# Mutating a minibinder against a Streptomyces carrier domain

The binder covers a mostly helical surface where leucines lie between an acidic patch and a basic one. The target is a carrier domain-containing protein from an unclassified Streptomyces, possibly just one domain of it.

Target sequence: MTTTVGREAIEKFVTDALAGLGVDREAITPGAMLDDLEVDSLDLLELCQSIKLELGIPVRPKDFDGLESIAEVLELCARKDGTA

Starting 94-residue minibinder: SNPEAVRLAIETKREVLEIAKRLGFSEENIARLASAMGRLIGIGDGELALRKIARIKRLLVGLDDEDLSSFIDMFPRDVEPLREAHEEAERLAQ

All structures and outcomes here are predictions, with no laboratory measurements behind them. Each trial mutates the baseline, the best binder so far, and mutations carry forward only when the result ranks higher.

## Trial 1: L59H and D64N

Problem: Binder Leu59 rests against target Leu45, Glu46 and Gln49, while binder Asp64 forms a salt bridge with target Arg60. What do these mutations do?

Solution: The design ranks far lower. His59 hydrogen-bonds to Glu46 but leaves Leu45 and Gln49, and Asn64 only grazes Arg60. Lost packing, lost charge pairing or both could be responsible.

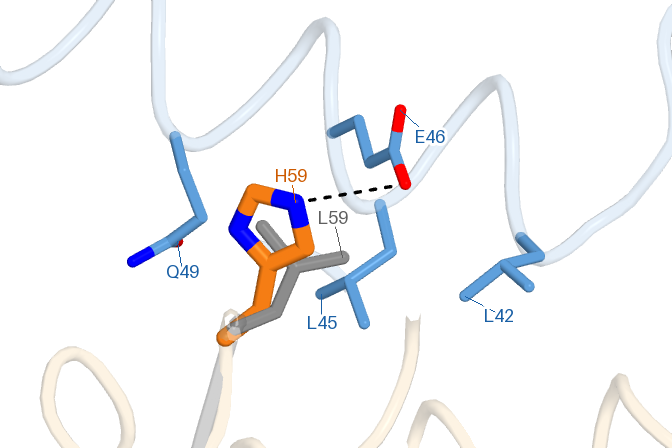
L59H beside target Leu42, Leu45, Glu46 and Gln49, with the old side chain gray, the new one orange and target residues blue. In every panel, a dashed line is a polar contact in that particular model; the text goes by what most predictions agree on, which may be fewer bonds.

## Trial 2: K21R

Problem: Binder Lys21, in helix 1, has no lasting target contact. Does arginine make a difference?

Solution: The ranking is essentially unchanged. Arg21 keeps the charge and likewise stays off the interface.

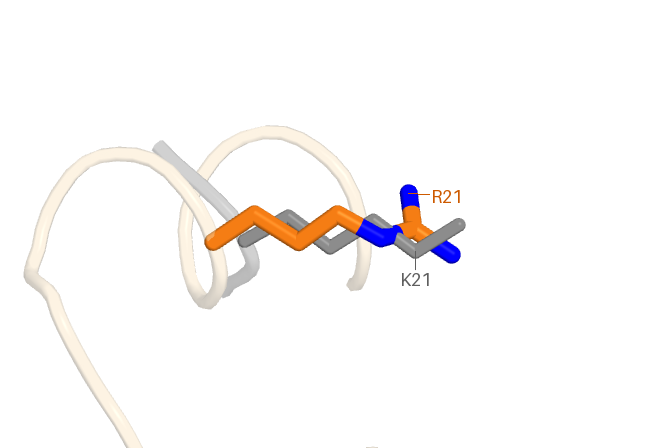
K21R, with no target residue close enough to draw.

## Trial 3: E66D

Problem: Binder Glu66, in helix 4, pairs with target Arg60 and Lys62. How does a shorter acid fare?

Solution: It ranks about level with the baseline. Asp66 merely brushes Arg60, suggesting that these salt bridges contribute little.

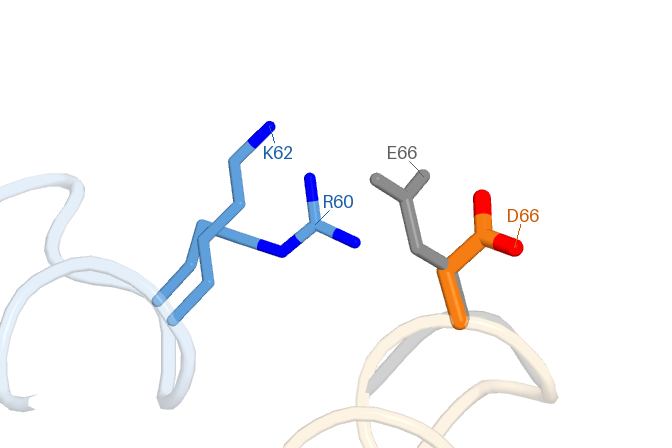
E66D with target Arg60 and Lys62.

## Trial 4: R55W

Problem: Binder Arg55, in helix 3, lies against target Leu42 and forms salt bridges with target Asp43 and Glu46. What happens with tryptophan?

Solution: The mutant ranks far lower. Trp55 touches the same residues plus target Leu21 and hydrogen-bonds to Glu46, but the salt bridges are gone. A bulky ring probably suits this acidic patch poorly.

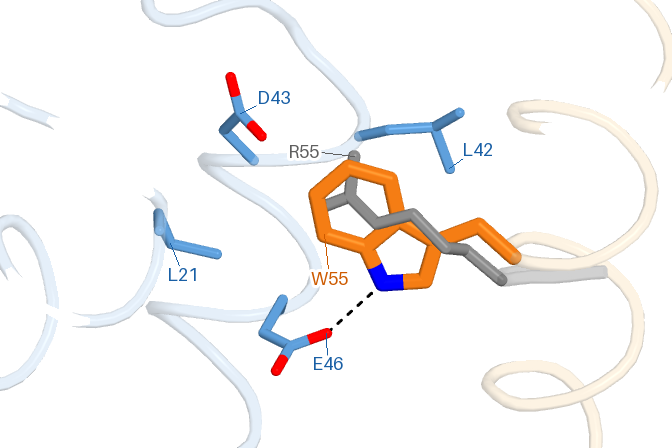
R55W with target Leu21, Leu42, Asp43 and Glu46.

## Trial 5: R55I and G62N

Problem: Binder Arg55 meets target Leu42, Asp43 and Glu46, and binder loop residue Gly62 skims target Gln49 and Lys52. Where does this pair rank?

Solution: About the same, so the baseline stays. Ile55 retains only Leu42, and Asn62 grazes target Gln49 and Leu53. Arg55's salt bridges appear dispensable, unless Asn62 compensates.

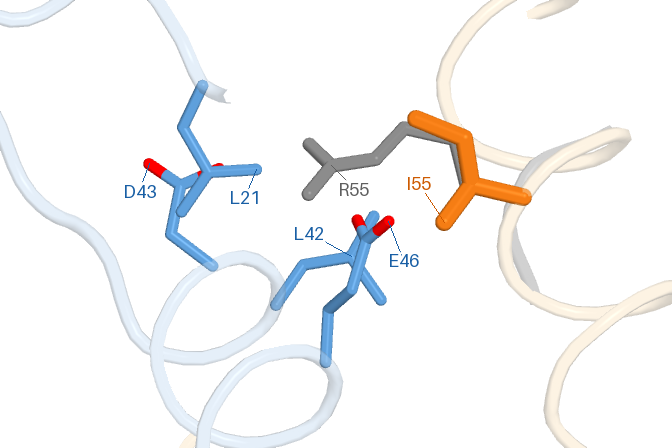
R55I with target Leu21, Leu42, Asp43 and Glu46.

## Trial 6: R55F and L59V

Problem: Binder Arg55 and Leu59, a helical turn apart, span the target from Leu42 to Gln49. How do phenylalanine and valine compare?

Solution: They rank far lower. The binder cannot be placed reliably on the target, so contacts offer no explanation.

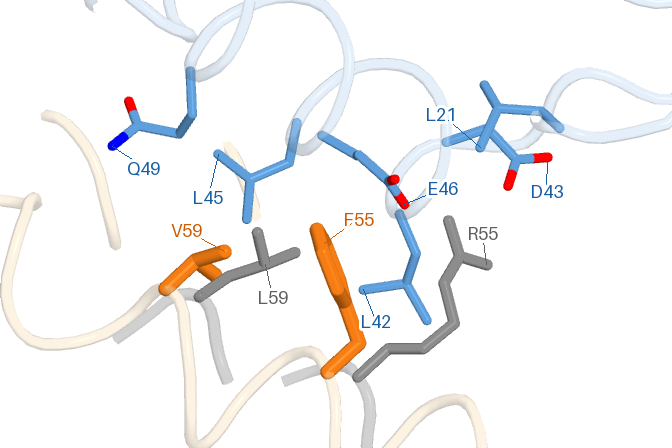
R55F and L59V with target Leu21, Leu42, Asp43, Leu45, Glu46 and Gln49.

## Trial 7: F25K and G62P

Problem: In the binder's loops, Phe25 has no stable target contact and Gly62 lightly touches target Gln49 and Lys52. What follows from replacing both?

Solution: The design ranks higher and becomes the baseline. Pro62 settles against Gln49, binder Phe75 reaches target Leu42, and Lys25 stays off the interface. Proline may stiffen its loop and lysine may suit solvent better, but neither effect is isolated.

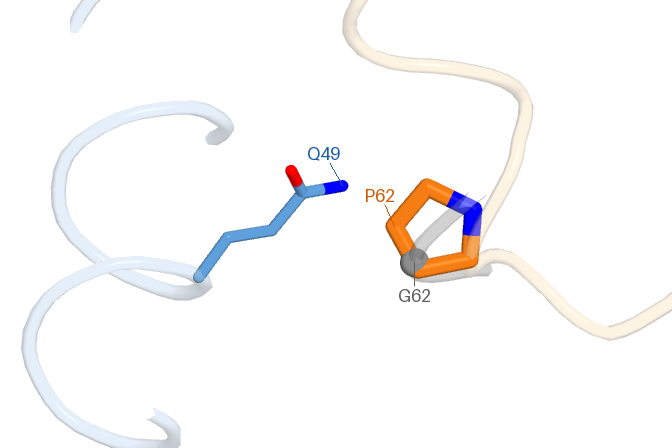
G62P with target Gln49.

## Trial 8: P81A

Problem: Binder Pro81 sits in helix 4 without a persistent target contact. Does alanine matter here?

Solution: Alanine ranks higher and joins the baseline. It makes no lasting target contact either, and binder Phe75 leaves target Leu42, so contacts do not explain the gain. Restoring the backbone amide hydrogen that proline lacks plausibly steadies the helix.

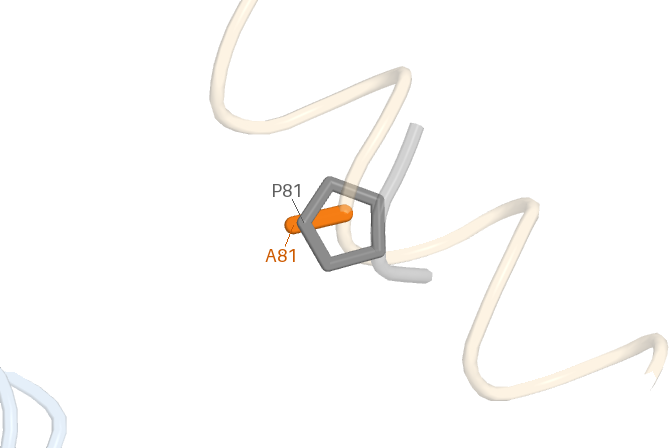
P81A, with no target residue near enough to show.

## Trial 9: D67M

Problem: Binder Asp67, in helix 4, pairs with target Arg60 and touches target Pro61. What does methionine do?

Solution: It ranks far lower. Met67 contacts target Leu45, Cys48 and Pro61 but gives up Arg60. Among other shifts, binder Asp64 switches from Arg60 to target Lys52. The added hydrophobic contact apparently cannot replace charge pairing at Arg60.

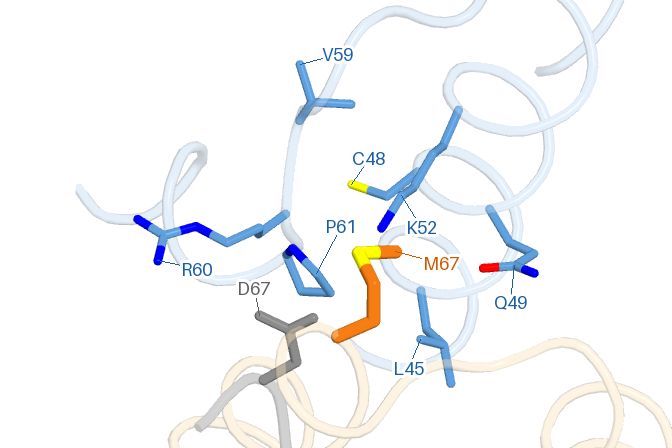
D67M with target residues including Leu45, Cys48, Arg60 and Pro61.

## Trial 10: K52F and R77I

Problem: Binder Lys52, in helix 3, pairs with target Asp40 and touches target Leu42. Binder Arg77, in helix 4, pairs with target Asp65. How do hydrophobic replacements fare?

Solution: The pair ranks far below the baseline. Phe52 rests on Asp40 and Leu42 without a salt bridge, and Ile77 loses contact. Leaving these target acids unpaired is a likely cost, though each mutation's share is unknown.

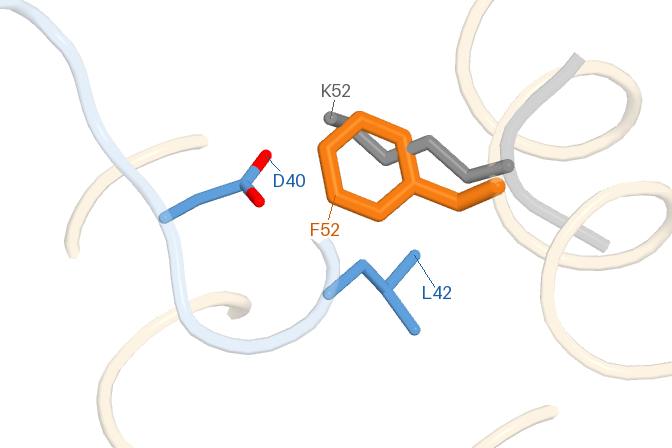
K52F with target Asp40 and Leu42.

## Trial 11: L59I and F71Y

Problem: Binder Leu59 touches target Leu45 and Glu46, and its backbone hydrogen-bonds to target Gln49. Binder Phe71, in helix 4, covers target Ser41, Leu42 and Leu45. What comes of using close chemical relatives?

Solution: The result ranks far lower. Ile59 adds Leu42 but loses the Gln49 bond, while Tyr71 keeps the same partners. Isoleucine's branching or tyrosine's hydroxyl may fit poorly among the target's leucines.

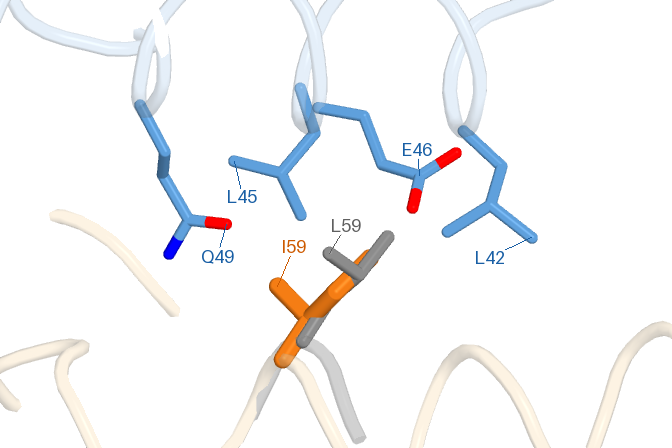
L59I with target Leu42, Leu45, Glu46 and Gln49.

## Trial 12: R55Y and R58E

Problem: Binder Arg55 pairs with target Asp43 and Glu46. Its helix 3 neighbor Arg58 initially paired with Glu46 but has no stable contact in this baseline. How does the ranking respond?

Solution: This design ranks far lower. Tyr55 hydrogen-bonds to those acids and touches target Leu42, while Glu58 finds no partner. Ring bulk or added negative charge near the acidic patch could explain the drop.

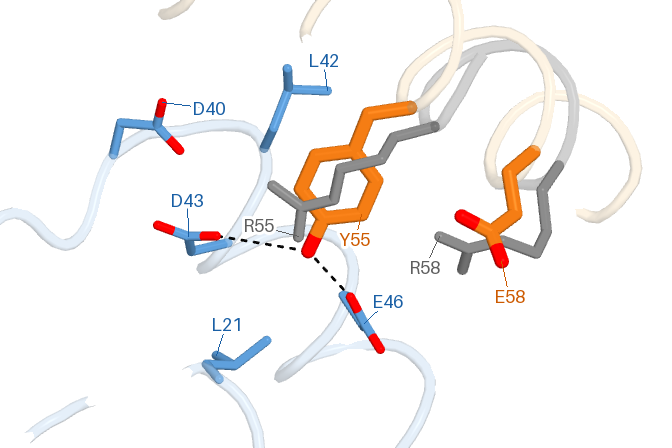
R55Y and R58E with target Leu21, Asp40, Leu42, Asp43 and Glu46.

## Trial 13: R55M and L59M

Problem: Binder Arg55 contacts target Leu42, Asp43 and Glu46, and binder Leu59 contacts target Leu45, Glu46 and Gln49. What if both become methionine?

Solution: Together they rank far lower. Met55 keeps only Leu42, while Met59 retains its partners and adds Leu42. Since Ile55 shed the same salt bridges without an evident penalty, methionine's shape or flexibility may be the issue.

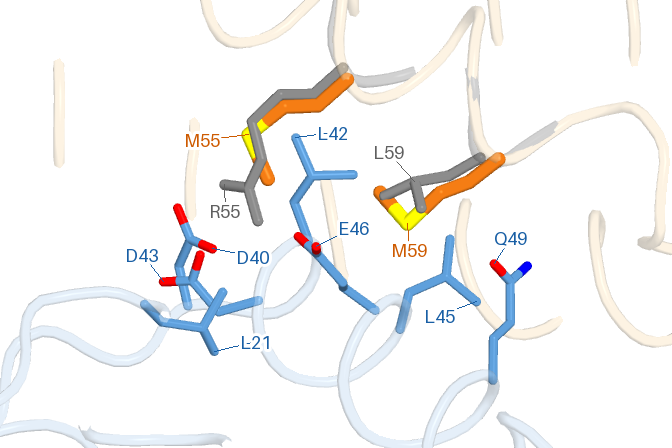
R55M and L59M with target residues including Leu42, Asp43, Leu45, Glu46 and Gln49.

## Trial 14: D67N

Problem: Binder Asp67 meets target Arg60 and Pro61. How does a neutral side chain of similar size compare?

Solution: Asparagine ranks far lower. It keeps Pro61 but loses Arg60, as does binder Asp64, and contacts at target Gln49 and Asp40 also slip. With shape nearly preserved, the missing charge is the likely cause.

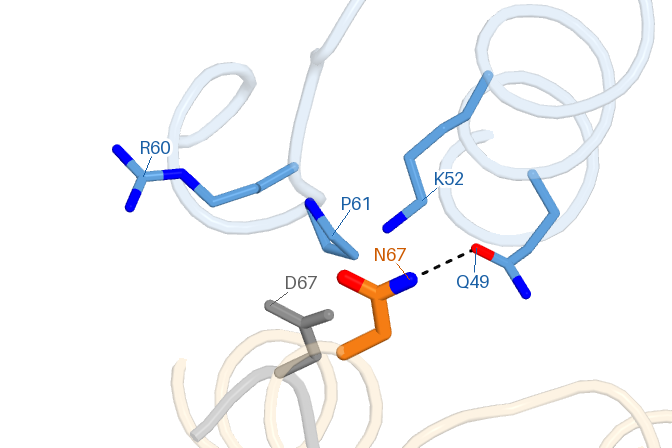
D67N with target Gln49, Lys52, Arg60 and Pro61.

## Trial 15: L63F and E66Q

Problem: Binder loop residue Leu63 leans on target Leu45, and binder Glu66 pairs with target Arg60. Where do these mutations leave the design?

Solution: It ranks lower. Phe63 extends to target Gln49 and Pro61, Gln66 only skims Arg60, and binder Leu59 loses its backbone bond to Gln49. Because E66D tolerated losing the salt bridge, the larger ring is the likelier cause, though it is not tested alone.

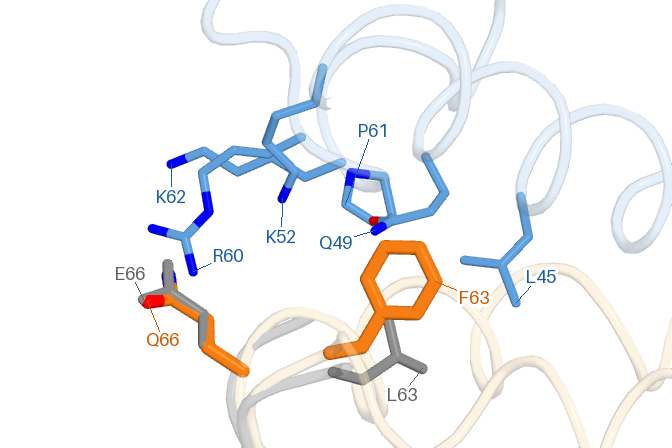
L63F and E66Q with target residues including Leu45, Gln49, Arg60 and Pro61.

## Trial 16: E66V and F71Y

Problem: Binder Glu66 pairs with target Arg60, and binder Phe71 sits on target Ser41, Leu42 and Leu45. What do valine and tyrosine bring?

Solution: The mutant ranks far lower, with a binding arrangement too uncertain to interpret. F71Y also appears in trial 11, which casts suspicion on tyrosine, but valine's poor helix propensity could contribute.

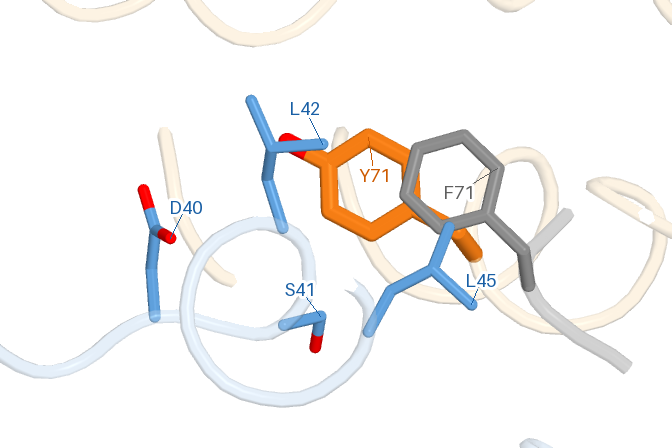
F71Y with target Asp40, Ser41, Leu42 and Leu45.

## Trial 17: R55P and D67A

Problem: Binder Arg55 pairs with target Asp43 and Glu46, and binder Asp67 with target Arg60. How does this combination fare?

Solution: It ranks far below the baseline. Pro55 loses contact, Ala67 keeps only target Pro61, and binder Asp64 and Glu66 also release Arg60. Proline may distort helix 3, adding to the probable cost of removing Asp67's charge.

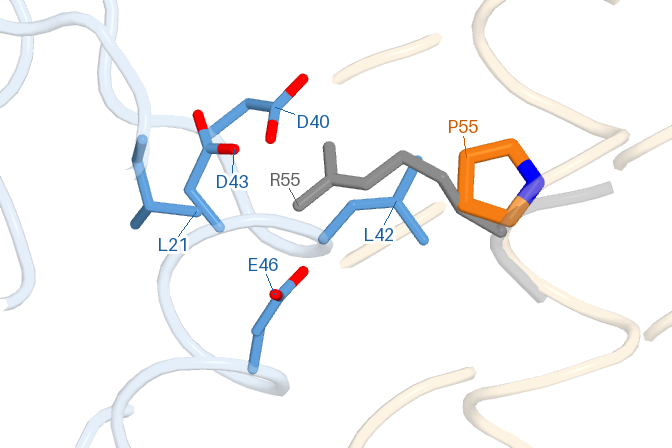
R55P with target Leu21, Asp40, Leu42, Asp43 and Glu46.

## The resulting design

The best design carries F25K, G62P and P81A. It ranks higher than the start, and its interface is predicted with confidence.

Final sequence: SNPEAVRLAIETKREVLEIAKRLGKSEENIARLASAMGRLIGIGDGELALRKIARIKRLLVPLDDEDLSSFIDMFPRDVEALREAHEEAERLAQ

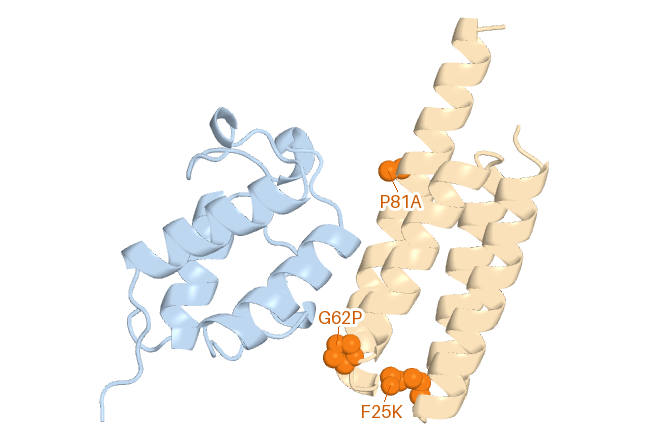
The final complex, with the target pale blue, the binder pale orange and side chains that differ from the start as orange spheres.

## What this target wants from a binder

The predictions favor a hydrophobic center, with binder Ile56, Leu59, Leu63 and Phe71 covering target Leu42 and Leu45. Every design that replaces Leu59, Leu63 or Phe71 ranks lower, although each carries a second mutation.

Around that center, they favor complementary charges. The clearest case is binder Asp67 facing target Arg60, whereas binder Glu66 tolerates shortening. Binder Lys52 and Arg77 pair with target Asp40 and Asp65, and binder Asp78, never mutated, hydrogen-bonds to target Ser41. Arginine at binder position 55 suits target Asp43 and Glu46, though isoleucine is tolerated alongside G62N.

Elsewhere in the binder, the models prefer alanine to proline at helical position 81, and Pro62 together with Lys25 in the loops. They disfavor aromatic rings at position 55, a neutral residue at 67, and hydrophobic replacement of Lys52 and Arg77 together. Extra contacts alone do not ensure stronger predicted binding.